# Changing a nanobody's interface with a fructose PTS IIA component

A histidine sits on a strand in the target site, with an arginine and several leucines nearby. It belongs to the IIA component of a bacterial phosphotransferase system (PTS) of the fructose subfamily, and the binder is a nanobody of 122 residues. Every structure and binding outcome here comes from computation, not measurement.

Target sequence: MGMADMIDERLVSFGLDVTNKEDAIRKICKMMYDAGKVSSYEDYLQGVKDRELEFETGMGNGIAIPHCKGGCVKEAAFTLVKLNQKIEWGSLDGEPVDYVIMLAAPNTADNVHLKMLSSLAVGLMDDDFREALKDATDVDQIIDIFKSKKEE

Starting binder: DVQLVESGGGLVQPGGSLRLSCAASGFTISRYSTGWFRQAPGKEREFIGAIDRLFEYTFYAVSEKGRFTISRDNSKNTLYLQMNSLRPEDTAVYYCAAGRFLTEDPGGYAYWGQGTLVTVSS

Here is the predicted structure of the unmutated complex.
């Protein structure tokens, strides 16, 4: 599976300080911009905010998956961000969020890449995979977790 | 309450076309990954394709080879399956399904319609 090849260390954080959901989204969108994944910080941020208004991205179990597919996204990417705080996200299980996997897809993404991004969300329903990601302390551990996961 | 209702099934000649509809009530269809399965007599439910709720792409089973098109009309809260170039082996009960994530596994879908029968026969 090619998910491990998509891991970008510039999009991984093991402790991000945030004050609330909006602050988390802004800071993580900046990570995407600084890593060259999006061509416009403001356009990408607005796209993520607009998507948050359409439906809930708090998946439960402390995980949120804010996302955007848009013209300002240069390549498919995802973040793996552990927050130093637990913050309110409106999750279905009523629990706060402390781990954010932001998904970015260009308008030109083929269905294979879109399926790979969406299947990450499915994988987070697996307790072992989810908890391993939350417990990781460096990028090598993250890569090993993804390589050990059986993906289609 | 949440409900999916398929319609549009029937008898059609080989080479013909048919459009199935799946009307959703009790929830907003665009907030779910939604798609179509079919079940021929004596067979397991077979994935046809689905629209992903996260990125709204449509993914089709390889076996369909472009004969089937899935679409959605959010203003009518309805999912469609356009079937072209129908063959006798397409005879099956067709089901729509809704879930949180696009998957080929029927067990990943929480809501199902009752099914509509499509018979392709000369």
């Amino acid at each position: 599976m090619g998910m491990a090849d998509m891991i970008d260390e510039r999009l991984v954080s093991f402790g991000l300080d945030v004050t609330n959901k909006e602050d988390a989204i802004r800071k993580i969108c900046k990570m995407m911009y600084d890593a060259g994944k999006v061509s416009s910080y403001e356009d990408y941020l607005q796209g993520v905010k607009d998507r948050e208004l359409e439906f809930e991205t708090g998946m439960g179990n402390g995980i949120a998956i804010p996302h955007c597919k848009g013209g300002c996204v240069k390549e498919a990417a995802f973040t793996l961000v552990k927050l130093n705080q637990k913050i309110e996200w409106g999750s279905l299980d009523g629990e706060p969020v402390d781990y954010v996997i932001m998904l970015a897809a260009p308008n030109t993404a083929d269905n294979v890449h879109l399926k790979m991004l969406s299947s990450l969300a499915v994988g987070l329903m697996d307790d072992d995979f989810r908890e391993a990601l939350k417990d990781a302390t460096d990028v090598d551990q993250i890569i090993d977790i993804f390589k050990s996961k059986k993906e289609e | 309450d949440v409900q999916l209702v398929e319609s549009g099934g029937g008898l059609v000649q080989p080479g013909g076309s048919l459009r199935l509809s799946c009307a959703a009530s009790g929830f907003t269809i665009s907030r779910y990954s939604t798609g179509w399965f079919r079940q021929a007599p004596g067979k397991e439910r077979e994935f046809i394709g689905a629209i992903d709720r996260l990125f709204e792409y449509t993914f089709y089973a390889v076996s369909e080879k472009g004969r089937f098109t899935i679409s959605r009309d959010n203003s009518k809260n309805t999912l469609y399956l356009q079937m072209n170039s129908l063959r006798p082996e397409d005879t099956a009960v067709y089901y729509c399904a809704a879930g949180r994530f696009l998957t080929e596994d029927p067990g990943g879908y929480a809501y199902w319609g009752q099914g509509t029968l499509v018979t392709v026969s000369s």

Numbering runs sequentially along each chain, not by an antibody scheme. Each trial makes one change to the template, meaning the best design so far.

## Trial 1: R31I

R31I changes the binder's Arg31, a CDR1 residue resting against target Phe55. With this change, the predicted affinity stays about where it was, and the template is kept. Isoleucine only grazes that phenylalanine, which suggests that the arginine's contact contributes little.

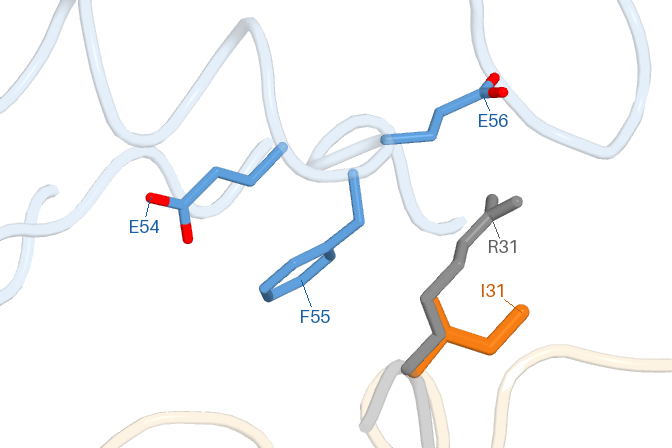
R31I is shown near target Glu54, Phe55 and Glu56, with the old side chain gray, the new one orange and target residues blue. Here and below, any dashes link polar atoms that lie close in one sampled model; a bond that most other predictions lack is treated as absent in the text.

## Trial 2: F55D

F55D changes the binder's own Phe55, in CDR2, which touches target His67, Lys69, Leu103, Ala105, Leu114 and Leu117. The resulting complex is predicted to be far looser than the template's, so phenylalanine stays. The variant cannot be placed reliably on the target. A likely reason is that aspartate fills less of this largely nonpolar pocket and brings a charge that is costly to bury.

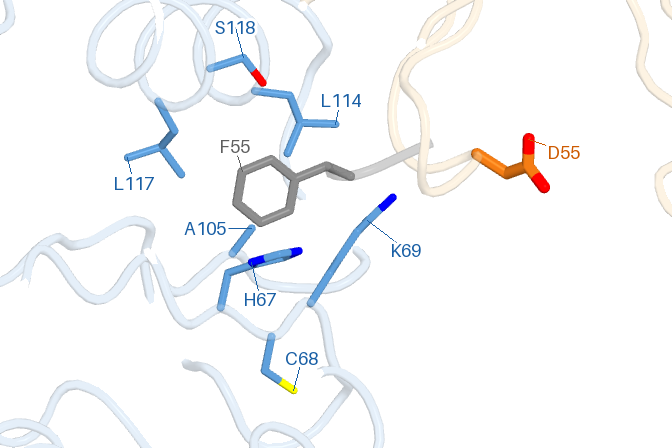
The F55D variant is laid onto the template's pose, near target His67, Lys69, Leu114 and Leu117.

## Trial 3: F59L

F59L replaces a CDR2 phenylalanine that lies against target Lys115. Bearing this substitution, the binder is expected to bind with about the same strength, and the template stands. Leucine still touches Lys115, although binder Glu104 loses its salt bridge to that lysine. Neither the ring nor the salt bridge appears essential.

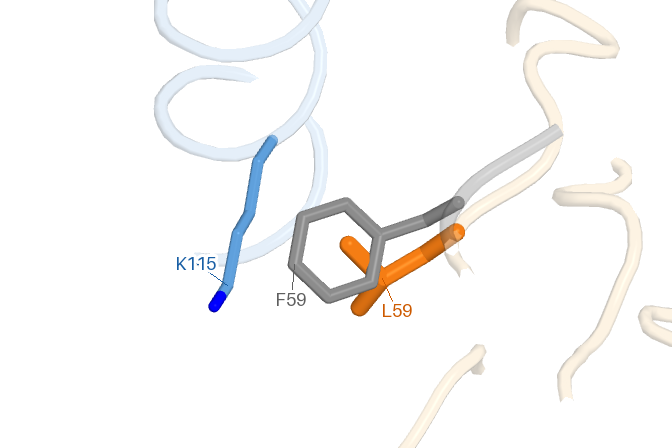
F59L is shown beside target Lys115.

## Trial 4: R100Q

R100Q removes the charge from binder Arg100, which contacts target Leu92 from CDR3. The computed verdict is essentially unchanged binding, so the change is not kept. Glutamine hardly reaches Leu92, suggesting that this template depends little on either the contact or the charge.

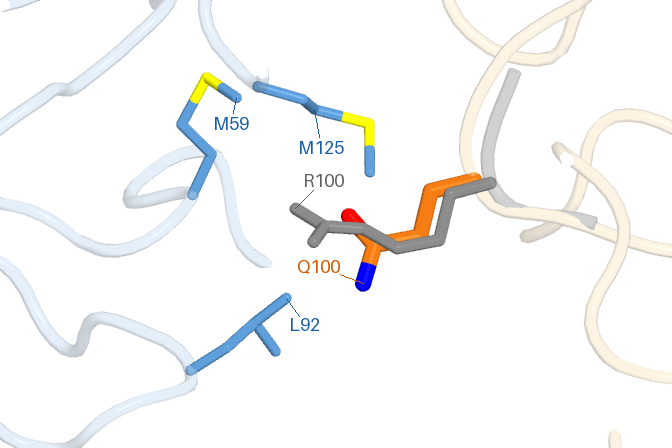
R100Q is shown with target Met59, Leu92 and Met125.

## Trial 5: Y57K

Y57K puts lysine in place of a CDR2 tyrosine lying along Asn111, Leu114 and Lys115 of a target helix. Predicted binding suffers, and tyrosine is retained. The variant's position on the target is uncertain, so its contacts cannot be read. Lysine may lose the ring's broad packing surface while bringing a positive charge close to target Lys115.

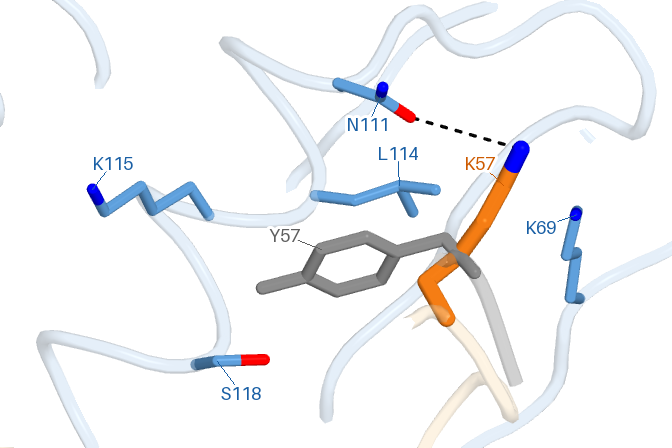
Y57K is shown with target Asn111, Leu114, Lys115 and Ser118.

## Trial 6: R100L

R100L swaps binder Arg100, the neighbor of target Leu92, for a nonpolar side chain. With leucine, the modelled affinity holds roughly level, and the template remains. Leucine touches both Leu92 and Met59 of the target, a reminder that an added hydrophobic contact need not bring a predicted gain.

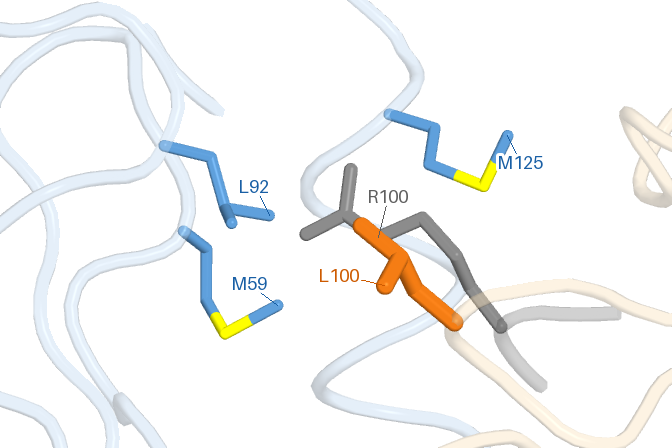
R100L is shown with target Met59, Leu92 and Met125.

## Trial 7: L54F

L54F enlarges Leu54 in CDR2, which touches target Ile65 and Ser118 and hydrogen bonds through its backbone to target Arg51 and His67. The predicted complex is about as tight as the template's, so leucine stays. Phenylalanine keeps the bond to Arg51 and lies against target Ile65, His67 and Ala121. The site seems to have room for a larger nonpolar group without rewarding it.

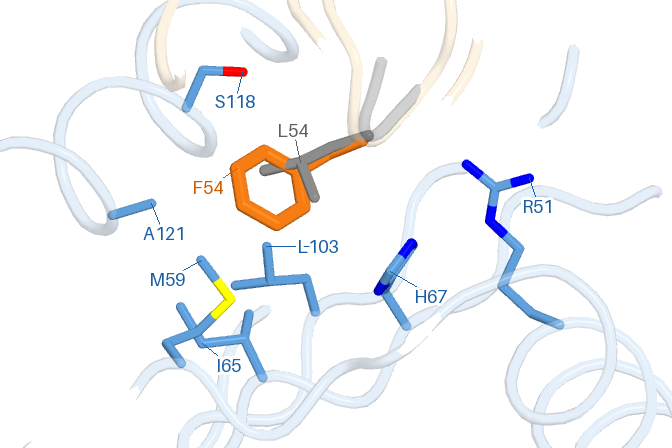
L54F is shown among target Arg51, Ile65, His67 and Ala121.

## Trial 8: T58P

T58P changes Thr58 in CDR2, whose backbone hydrogen bonds to target Asn111. Bearing proline, the binder is predicted to bind about as strongly as before, and the change is set aside. Proline makes no lasting contact with the target. Binder Phe101 shifts from target Ala121 and Val122 to target Thr57 and Gly58, while binder Phe55 loses touch with target His67. The original hydrogen bond appears dispensable.

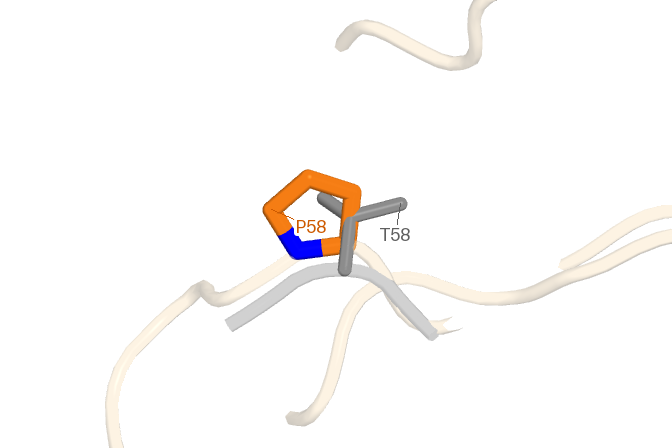
T58P is shown with the old binder laid onto the new pose and no target residue close enough to draw.

## Trial 9: F55H

F55H substitutes histidine for binder Phe55, in the pocket that includes target Leu103, Ala105, Leu114 and Leu117. The computed verdict is greatly reduced binding, and the template is kept. No dependable bound arrangement emerges. Histidine is aromatic but smaller and more polar, so a flat ring alone is probably insufficient here.

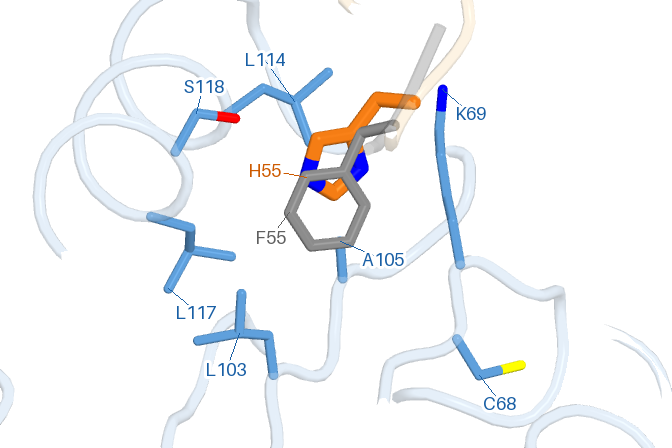
The F55H variant is laid onto the template's pose, near target Leu103, Ala105, Leu114 and Leu117.

## Trial 10: R31N

R31N replaces binder Arg31, which leans on target Phe55, with a short neutral amide. Predicted binding improves, and this variant becomes the template.

Asn31 itself has no steady partner on the target. Elsewhere, binder Glu56 gains a salt bridge with target Arg51, binder Leu102 meets target Lys115, and binder Leu54 leaves target Ile65. The benefit may therefore be indirect. Loss of charge alone does not explain it, since isoleucine also removes the charge.

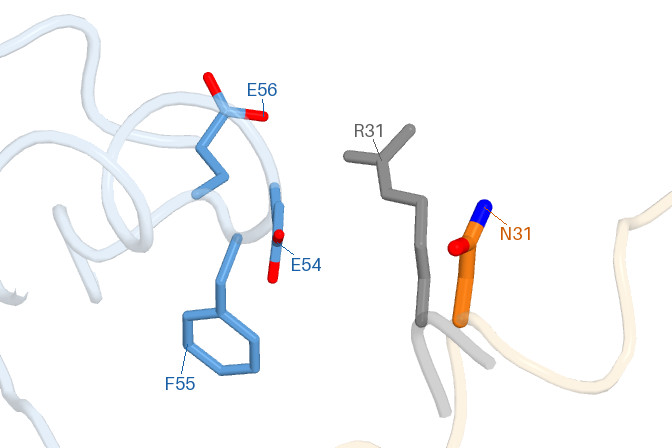
R31N is shown near target Glu54, Phe55 and Glu56.

## Trial 11: R53G

R53G removes the side chain of Arg53 in CDR2. This arginine touches target Phe55 and hydrogen bonds to the backbone of target Glu54. Its own backbone bonds to target Arg51, with the two positive charges close together. With R53G, the predicted affinity rises, and the template now carries R31N and R53G.

Glycine keeps the backbone bond, and binder Asn31 also bonds to Arg51. Binder Leu54 regains target Ile65 but loses its backbone bonds, binder Phe59 meets target Ser118, and the salt bridge from binder Glu56 disappears. Relief of charge repulsion, perhaps helped by glycine's backbone freedom, plausibly outweighs the lost contacts.

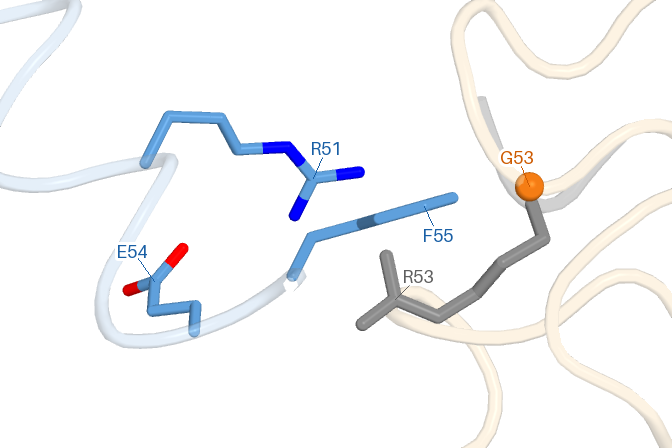
R53G is shown with target Arg51, Glu54 and Phe55.

## Trial 12: L54D

L54D puts a carboxylate at binder Leu54, now nestled against target Phe55, Ile65 and His67. The complex is predicted to be much looser than the template's, and the change is dropped.

Aspartate forms a salt bridge with target Arg51 and a hydrogen bond to His67, but binder Asn31 and Gly53 lose their bonds to Arg51. The new polar contacts probably cannot repay these losses and the loss of nonpolar packing, which both leucine and phenylalanine supply.

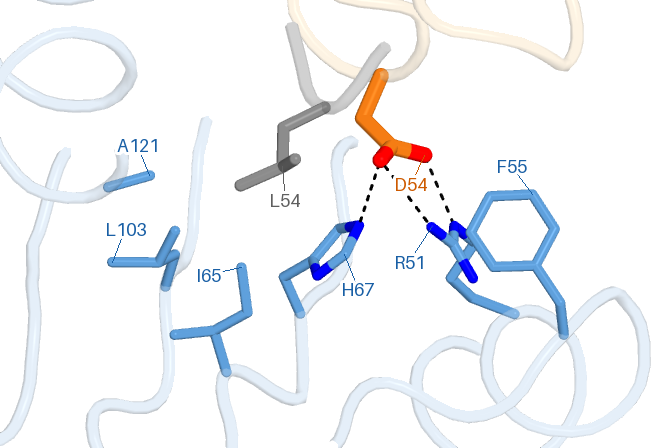
L54D is shown among target Arg51, Phe55, Ile65 and His67.

## Trial 13: R100F

R100F places a ring at binder Arg100, which in this template touches target Phe55 and Leu92. Bearing this substitution, the binder is expected to bind far less strongly, so arginine stays.

The ring contacts target Phe55 and Met59, while binder Phe59 moves from target Ser118, Ser119 and Val122 to Lys115. A rigid, bulky ring may shift the wider interface unfavorably. Glutamine and leucine are tolerated, but on the starting template, so the comparison is imperfect.

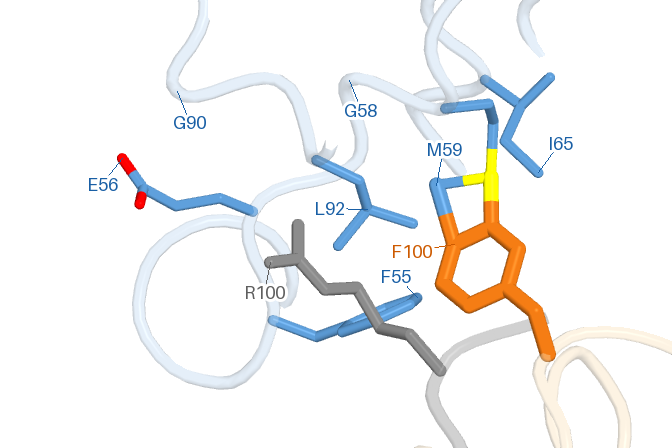
R100F is shown with target Phe55, Met59 and Leu92.

## Trial 14: N31Y

N31Y enlarges binder Asn31, which now hydrogen bonds to target Arg51. The modelled verdict is roughly unchanged binding, and asparagine remains. Tyrosine bonds to Arg51 through its backbone and rests on target Glu54, while binder Arg100 gains a bond to the backbone of target Gly90. Neutral polar residues of quite different sizes seem to suit this position.

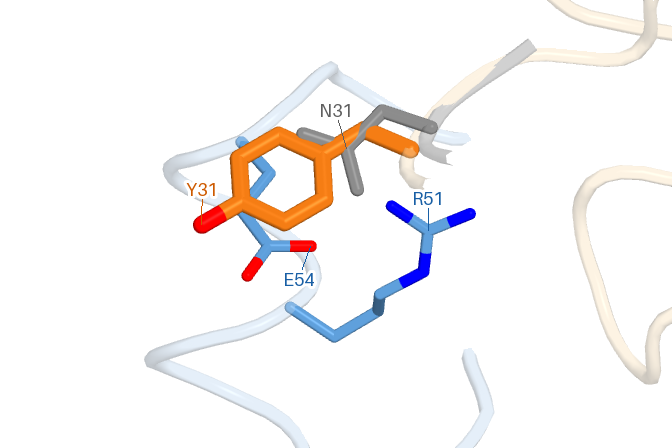
N31Y is shown beside target Arg51 and Glu54.

## Trial 15: F55Q

F55Q exchanges binder Phe55, still seated between the target's strands and its helical Leu114 and Leu117, for an amide. Predicted binding suffers badly, and the template stands. The variant finds no trustworthy placement. Since glutamine is neutral, the loss of hydrophobic bulk appears damaging even without an added charge.

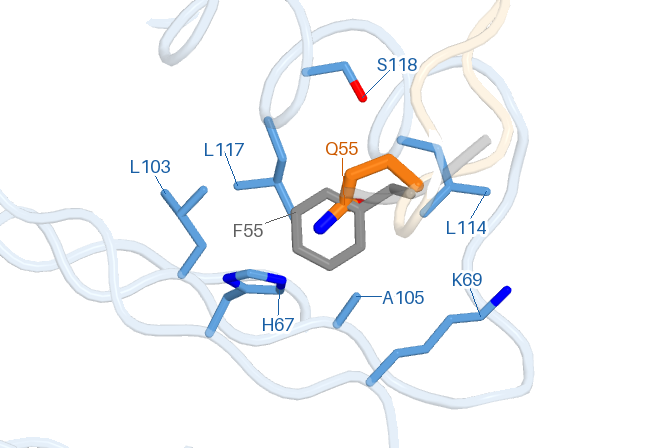
The F55Q variant is laid onto the template's pose, near target His67, Leu103, Leu114 and Leu117.

## Trial 16: F59R

F59R changes binder Phe59, which now lies along target Ser118, Ser119 and Val122. With arginine, the computed affinity rises, and F59R joins the template.

Arg59 both touches and hydrogen bonds to target Ser119. Binder Phe55 adds a contact with target Cys68, and binder Tyr57 gains target Asn111 and Ser118. Arginine may suit this polar stretch of helix because it offers a side-chain hydrogen bond that neither phenylalanine nor leucine can.

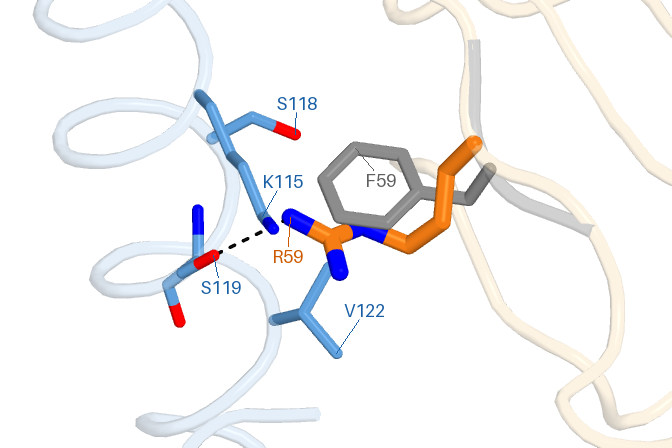
F59R is shown with target Lys115, Ser118, Ser119 and Val122.

## Trial 17: F55R

F55R puts arginine at binder Phe55, which contacts target His67, Cys68, Lys69, Leu103, Ala105, Leu114 and Leu117. The complex is predicted to be far looser than the template's, so the change is discarded. How the variant would sit is unresolved. Its charge is probably unwelcome among the leucines and beside Lys69.

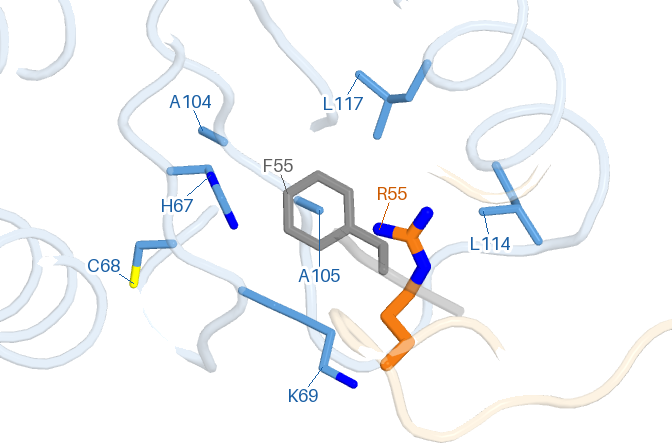
F55R is shown among target His67, Cys68, Lys69, Leu114 and Leu117.

## What the target wants from a binder

The best design carries R31N, R53G and F59R. It is predicted to bind far better than the starting binder, and its interface is modelled with confidence.

Final binder: DVQLVESGGGLVQPGGSLRLSCAASGFTISNYSTGWFRQAPGKEREFIGAIDGLFEYTRYAVSEKGRFTISRDNSKNTLYLQMNSLRPEDTAVYYCAAGRFLTEDPGGYAYWGQGTLVTVSS

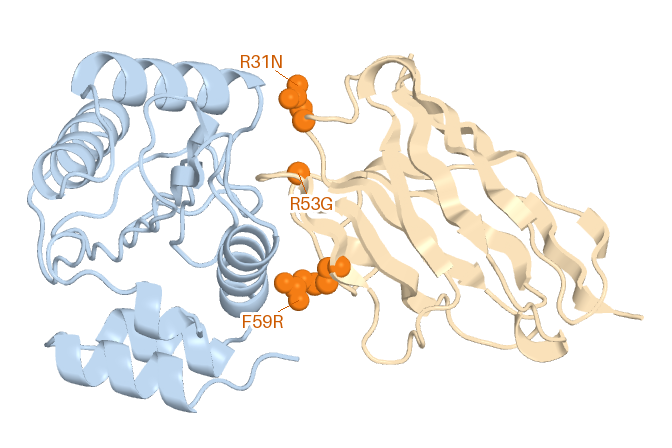
The whole final complex shows the target in pale blue and the binder in pale orange, with side chains that differ from the start as orange spheres.

The predictions favor a hydrophobic center in CDR2. Binder Phe55 fills the pocket around target Leu103, Leu114 and Leu117, and every polar or charged replacement tried fares far worse. Binder position 54 suits a nonpolar residue against target Ile65 and His67, and position 57 favors tyrosine over lysine along the helix.

Around this center, the predictions favor hydrogen bonds without charge conflict. Near target Arg51, that means glycine at binder position 53 and asparagine or tyrosine at 31. Near target Ser119, it means arginine at 59. Binder Asp52 bonds to target Ser118, and binder Phe101 covers a patch including target Met59, Leu92 and Met125, though neither position is tested.

The changes to avoid, by these predictions, are a polar side chain at binder position 55, aspartate at 54, lysine at 57, phenylalanine at 100, and a return to arginine at 53, beside the target's own Arg51.